The binder covers a largely hydrophobic surface on a response regulatory domain-containing protein from flowering plants (Mesangiospermae). Strands and a small part of a helix form this surface, and the adjoining loops add both nonpolar and charged side chains. The binder is a nanobody, and residues are numbered sequentially along each chain, without an antibody numbering scheme. All structures and binding outcomes described here come from computational prediction, not from measurement.

Target sequence, possibly a single domain of the protein: MAIAAEAKFHVLAVDDSVIDRKLIERLLETLPTKVNLGIDVTTVDSGSKALEFLGLHDERDEIEVNLVITDYCMPGMTGYDLLKKIKETSPLKDIPVVIMSSENVPSRISRCLEEGAEEFFLKPMQLSDVERLAPT

Starting nanobody: QVQLQESGGGLVQAGGSLRLSCAASGSTSGIMYMGWYRQAPGKEREFVAGITRRGSTRYADSVKGRFTISRDNDTVYLQMNSLKPEDTAVYYCAAFLIGSGSRGGLYLYWGQGTQVTVSS

In the starting model, binder Met32 and Tyr33 in CDR1 and Phe96 in CDR3 gather around target Phe9. CDR2 supplies charge, with Arg53 and Arg54 forming salt bridges to target Glu118 and Glu64, respectively. Further along CDR3, Leu106 and Leu108 make backbone hydrogen bonds with the target strand carrying Ser128 and Val130. Each step mutates the nanobody and is compared with the current lead, which is initially this design.

Step 1 combines Ile98Leu and Tyr109Asn in CDR3 and is predicted to be neutral. Leu98 keeps the contacts of isoleucine with target Val98, Glu118 and Glu119 and adds Phe121, whereas Asn109 gives up the packing of tyrosine against target Val130. Framework Phe47 also reaches target Ala7. The effects may be small or may cancel, and the starting design is retained.

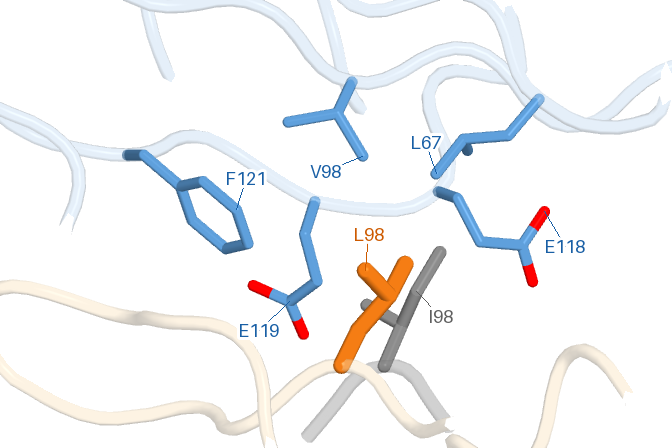
Ile98Leu beside target Val98, Glu118, Glu119 and Phe121, with the old side chain in gray, the new one in orange and target residues in blue. Each close-up shows one of several predicted models, with close polar atoms joined by dashes; a bond that most other predictions lack is treated as absent in the text.

In step 2, Thr52Ser in CDR2 is predicted to be strongly deleterious. Thr52 only grazes target Lys8, Phe9 and Asn66, yet the serine variant cannot be placed reliably on the target. These light contacts do not explain so large an effect. Serine keeps the hydroxyl but lacks the methyl group, so the branched shape of threonine may help to organize the loop.

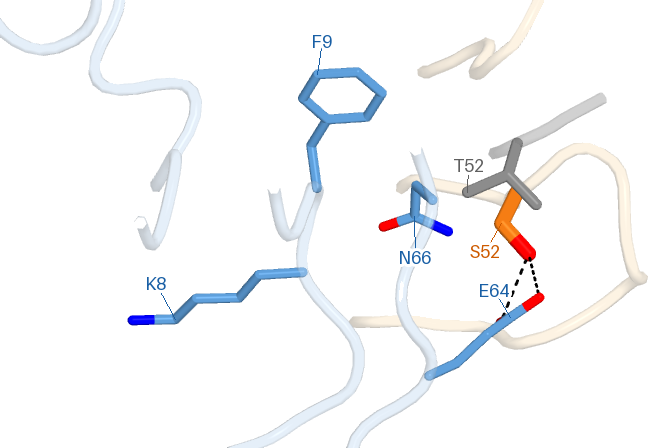
Thr52Ser near target Lys8, Phe9, Glu64 and Asn66.

Step 3 introduces Phe96Ile and Gly99Arg into CDR3, a pair predicted to be deleterious. In the current lead, Phe96 lies against target Phe9 and Ile39, and Gly99 brushes target Glu119 and Phe121. The variant has no well-defined binding mode. Loss of the aromatic ring could loosen the hydrophobic packing, or arginine could crowd a space that suits glycine.

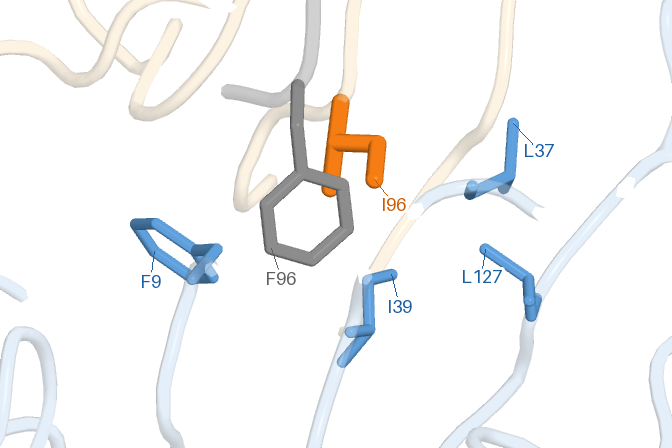
Phe96Ile among target Phe9, Leu37, Ile39 and Leu127.

Tyr33Trp in CDR1, with Phe96Thr and Gly104Lys in CDR3, makes up step 4 and is predicted to be strongly deleterious. Tyr33 and Phe96 both rest on target Phe9, while Gly104 lightly touches target Glu119 and Phe121. No dependable complex emerges after mutation. One aromatic partner of target Phe9 grows, another becomes small and polar, and a glycine gains a long charged side chain, so any of the three could be responsible.

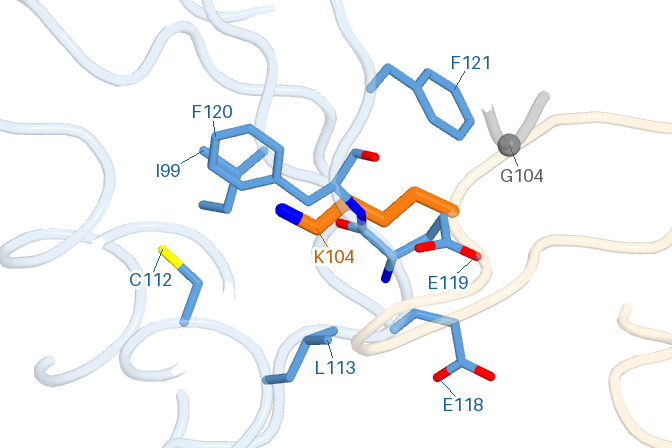
Gly104Lys, overlaid on the earlier design's pose, near target Glu118, Glu119, Phe120 and Phe121.

Step 5 makes Tyr109Asn alone, and the mutation is predicted to be beneficial. Packing of this CDR3 residue on target Val130 dwindles to a light touch, while binder Arg58 gains a contact with target Glu6. The ring is evidently dispensable in the model, although the contacts do not clearly explain the gain. Comparison with step 1 suggests that Ile98Leu offsets the benefit in that background. The Asn109 variant becomes the current lead.

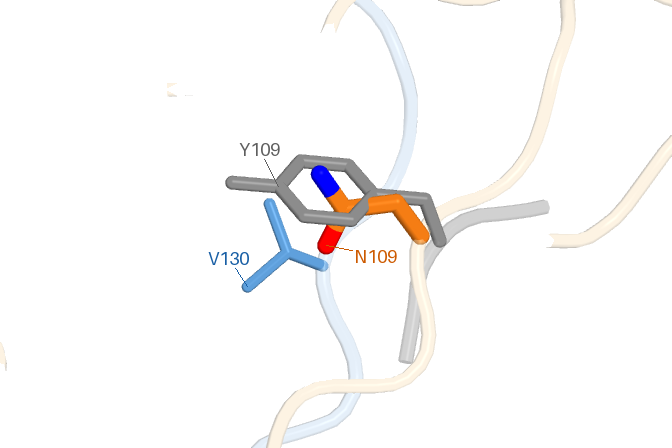
Tyr109Asn next to target Val130.

For step 6, Thr52Asn in CDR2, the predicted effect is strongly deleterious. In the current lead, Thr52 forms a hydrogen bond with target Glu64, whereas the variant has no reliable bound position. Asparagine can also donate hydrogen bonds, but its longer reach and different shape probably suit this site poorly.

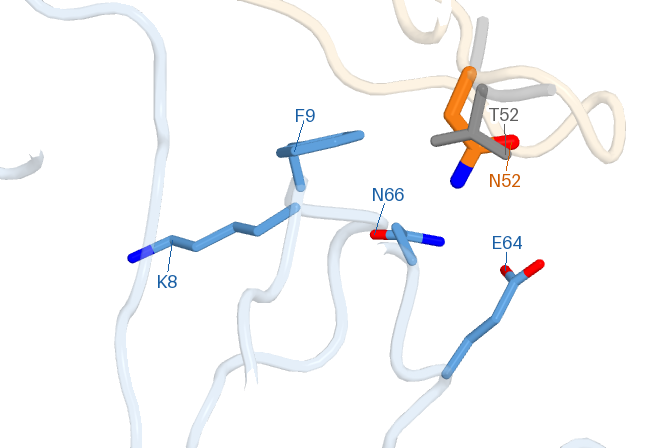
Thr52Asn with target Lys8, Phe9, Glu64 and Asn66.

Step 7 joins Met32Gln in CDR1 to Thr52Asn and Arg54Gly in CDR2 and is predicted to be deleterious. Met32 packs against target Phe9, Leu67 and Pro96, but the more polar glutamine only skims Phe9, Pro96 and Glu118. Asn52 loses the hydrogen bond to target Glu64 and just reaches Asn66. Gly54 loses the arginine's packing on target Glu64 and Ile95 and its hydrogen bond to the Pro91 backbone. All three sites lose contact, so the cost cannot be assigned to one.

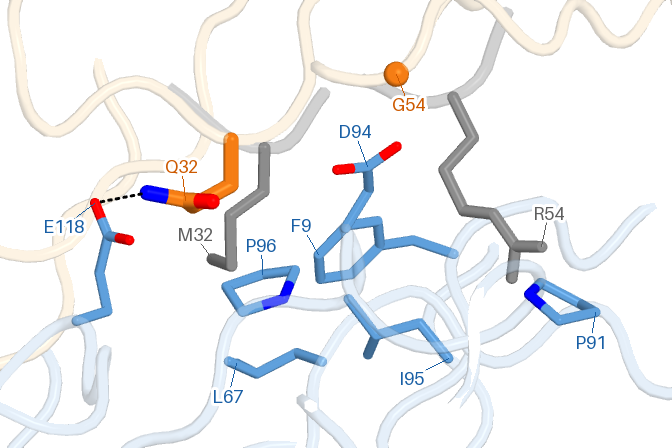
Met32Gln and Arg54Gly with target Phe9, Leu67, Pro91, Ile95 and Pro96.

Arg53Glu in CDR2 and Phe96Tyr in CDR3, made together in step 8, are predicted to be strongly deleterious. Arg53 lies against target Pro96 and pairs with Glu118, while Phe96 sits among target Phe9, Leu37, Ile39 and Leu127. The variant's placement is uncertain. Charge reversal would set two carboxylates close together, and tyrosine would bring a hydroxyl into nonpolar surroundings, both plausible penalties.

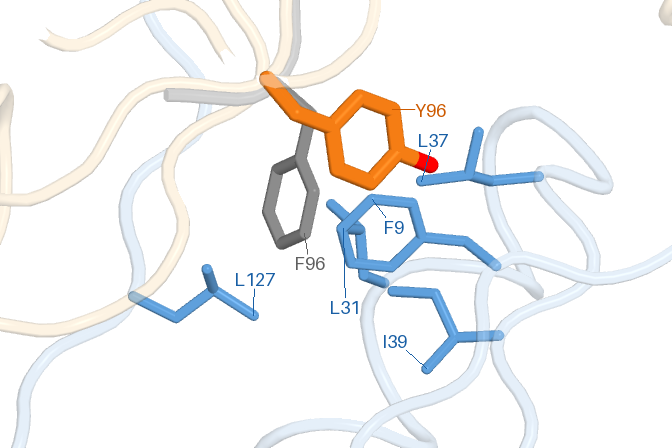
Phe96Tyr, overlaid on the earlier design's pose, among target Phe9, Leu31, Leu37, Ile39 and Leu127.

In step 9, Thr57Pro in CDR2 accompanies Ile98Leu in CDR3, and the combination is predicted to be deleterious. Neither residue at binder position 57 contacts the target consistently, and Leu98 meets the same target residues as isoleucine: Val98, Glu118, Glu119 and Phe121. Binder Arg58 trades target Glu6 for a salt bridge with Glu64, and binder Leu106 gains target Leu28. These changes offer no clear reason for the decline, and the step 5 design remains the current lead.

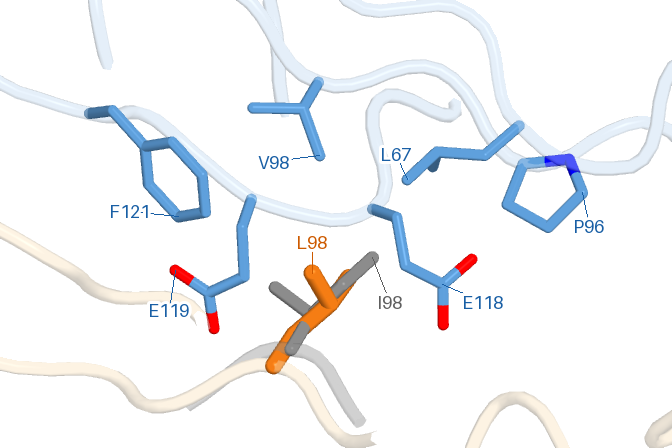
Ile98Leu against target Val98, Glu118, Glu119 and Phe121.

Step 10 pairs Thr52Leu in CDR2 with Ile98Tyr in CDR3 and is predicted to be strongly deleterious. The model finds no convincing arrangement of the two chains. Leucine cannot reproduce the threonine's side-chain hydrogen bonding, which would leave target Glu64 short of a partner. Tyrosine may also be too large for the space that isoleucine fills beside target Val98 and Phe121.

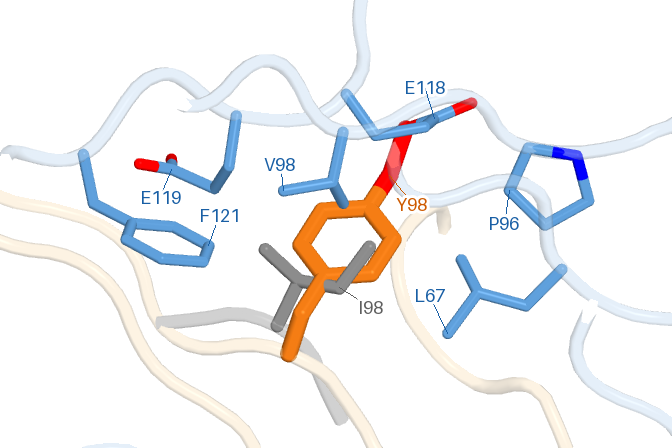
Ile98Tyr near target Leu67, Val98, Glu118, Glu119 and Phe121.

Asn109Pro, the single CDR3 mutation of step 11, is predicted to be deleterious. The light contact with target Val130 disappears and the nanobody shifts. Binder Met32 exchanges target Leu67 for Glu118, binder Phe96 gains target Leu28 and Leu67, and binder Ile98 loses target Glu118. Proline restricts the main chain and may strain the neighboring segment, where binder Leu108 pairs with the target strand.

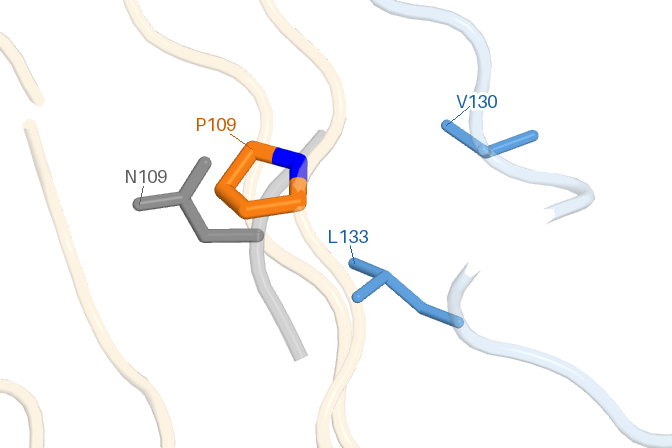
Asn109Pro beside target Val130 and Leu133.

Step 12 brings Ser56His and Tyr59Arg in CDR2 together with Tyr107Asn in CDR3, and the set is predicted to be strongly deleterious. Before mutation, Ser56 forms a hydrogen bond with target Glu64, Tyr107 rests on target Ser128, and Tyr59 has no persistent contact. Afterward, no binding mode is resolved with confidence. Histidine may not fit where serine does, and asparagine may cover the target strand less well than a ring, but neither effect is isolated.

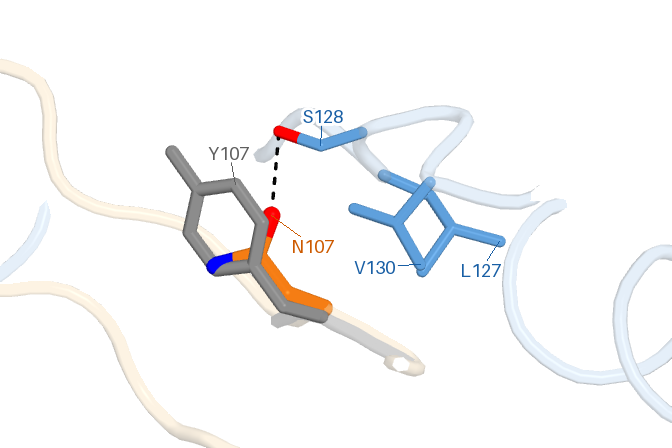
Tyr107Asn alongside target Leu127, Ser128 and Val130.

In step 13, the adjacent CDR2 mutations Thr57Pro, Arg58Gly and Tyr59Asp are predicted to be beneficial. Arg58 packs against target Glu6 and Lys8 and bonds to the Ala7 backbone, whereas Gly58 retains only a slight contact with Lys8. Binder positions 57 and 59 have no stable target contact before or after. Elsewhere, binder Tyr33, Phe47 and Phe96 gain target Ile39, Gly38 and Leu28, respectively, while binder Met32 loses target Leu67. The altered segment may let the nanobody settle better onto the hydrophobic surface, and its more negative charge may suit target Lys8. All three mutations pass into the current lead.

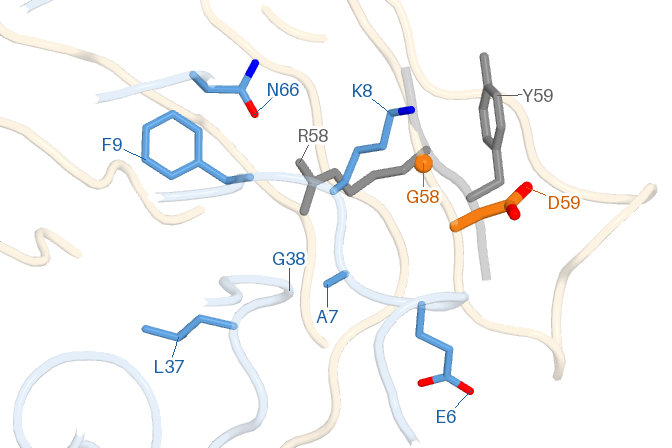
Arg58Gly and Tyr59Asp near target Glu6, Ala7 and Lys8.

Step 14 makes Phe96Asp and Leu108Phe in CDR3, which together are predicted to be strongly deleterious. In the current lead, Phe96 contacts target Phe9, Leu28 and Ile39. Leu108 lies on target Leu37 and Asp129 while its backbone pairs with Ser128 and Val130. The variant yields no trustworthy complex. Burying a carboxylate among nonpolar residues is a likely cost, and a ring at binder position 108 could also disturb the strand pairing.

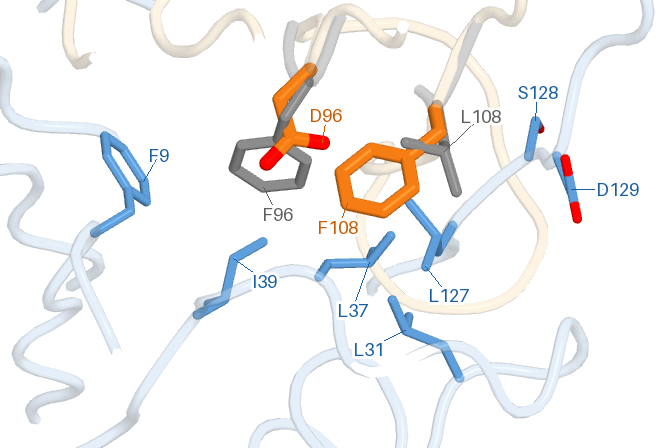
Leu108Phe and Phe96Asp, overlaid on the earlier design's pose, with target Phe9, Leu37, Ile39, Ser128 and Asp129.

Arg54Asn in CDR2 and Ile98Leu in CDR3 form step 15 and are predicted to be beneficial. Asn54 replaces the salt bridge to target Glu64 with a marginal contact. Leu98 keeps target Val98, Glu119 and Phe121 and exchanges Leu67 for Glu118, while binder Ser100 loses target Glu119. The contacts do not account for the improvement. Because Ile98Leu also occurs in a neutral and a deleterious combination, leucine cannot be called generally preferable. Both mutations are carried forward.

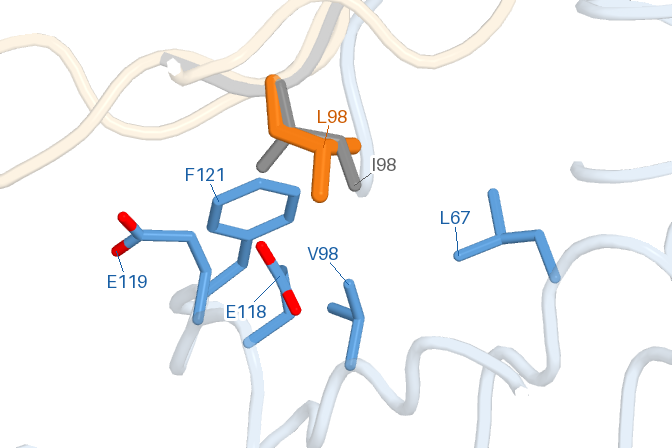
Ile98Leu with target Leu67, Val98, Glu118, Glu119 and Phe121.

In step 16, Met32Trp in CDR1 and Phe96Trp in CDR3 are predicted to be strongly deleterious. Met32 contacts target Phe9 and Pro96, and Phe96 contacts target Phe9, Leu28 and Ile39. With both replaced, the model cannot settle on a bound orientation. Two indole rings probably overfill the space around target Phe9, although either one might be enough.

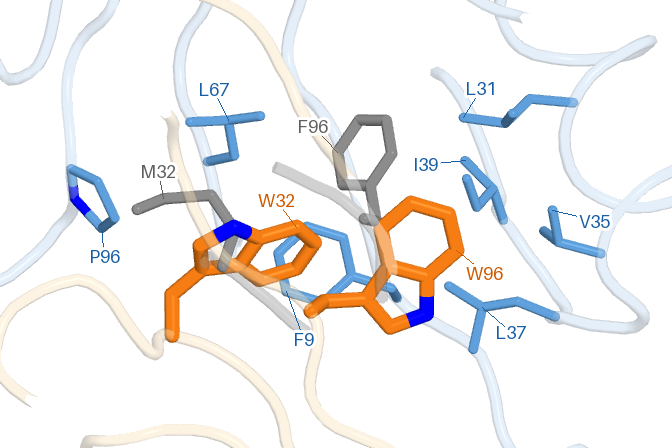
Phe96Trp and Met32Trp around target Phe9, Leu37, Ile39, Leu67 and Pro96.

The best design overall is that of step 15, which carries Arg54Asn, Thr57Pro, Arg58Gly, Tyr59Asp, Ile98Leu and Tyr109Asn. Together these mutations are predicted to be strongly beneficial relative to the start, although the modelled interface is only moderately confident. In this model, binder Asp59 also forms a backbone hydrogen bond with target Lys8.

Final nanobody: QVQLQESGGGLVQAGGSLRLSCAASGSTSGIMYMGWYRQAPGKEREFVAGITRNGSPGDADSVKGRFTISRDNDTVYLQMNSLKPEDTAVYYCAAFLLGSGSRGGLYLNWGQGTQVTVSS

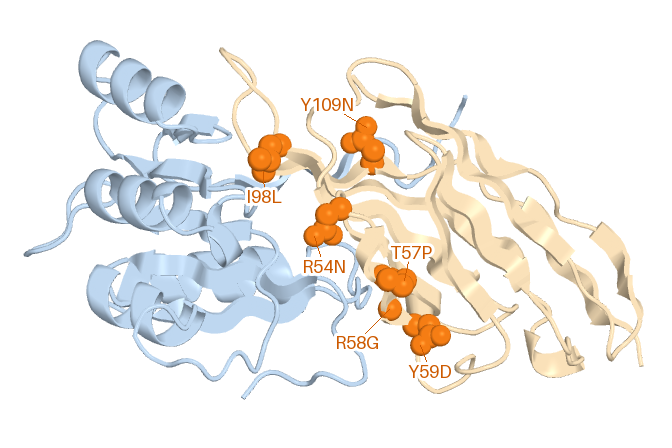
The whole final complex, with the target in pale blue, the binder in pale orange and side chains that differ from the start as orange spheres.

The predictions favor a binder that covers target Phe9, Leu28, Leu37 and Ile39 with closely fitting hydrophobic side chains. Binder Met32, Tyr33 and Phe96 surround target Phe9, and framework Tyr37, Phe47 and Trp110 contact target Leu37. An aliphatic residue at binder position 98, leucine or isoleucine depending on the background, meets target Val98 and Phe121. Binder Leu106, Leu108 and Trp110 combine side-chain packing with backbone hydrogen bonds along target Gln126 to Val130. Among the polar positions, the favored designs keep Thr52, retain Arg53 opposite target Glu118, and use Ser56 to bond with target Glu64. They prefer asparagine to tyrosine or proline at binder position 109 and Pro-Gly-Asp as a unit at 57 to 59, and they can do without the arginines at 54 and 58.

The predictions argue most directly against replacing binder Thr52, even with serine, and against proline at position 109, within the paired strand. Every variant lacking binder Phe96 also fares worse, whether the replacement is smaller, larger, polar or charged, although each carries other mutations. With the same caveat, they disfavor glutamine or tryptophan at binder position 32, an acid at 53, an aromatic ring at 98 or 108, and long basic side chains in place of Gly99 or Gly104.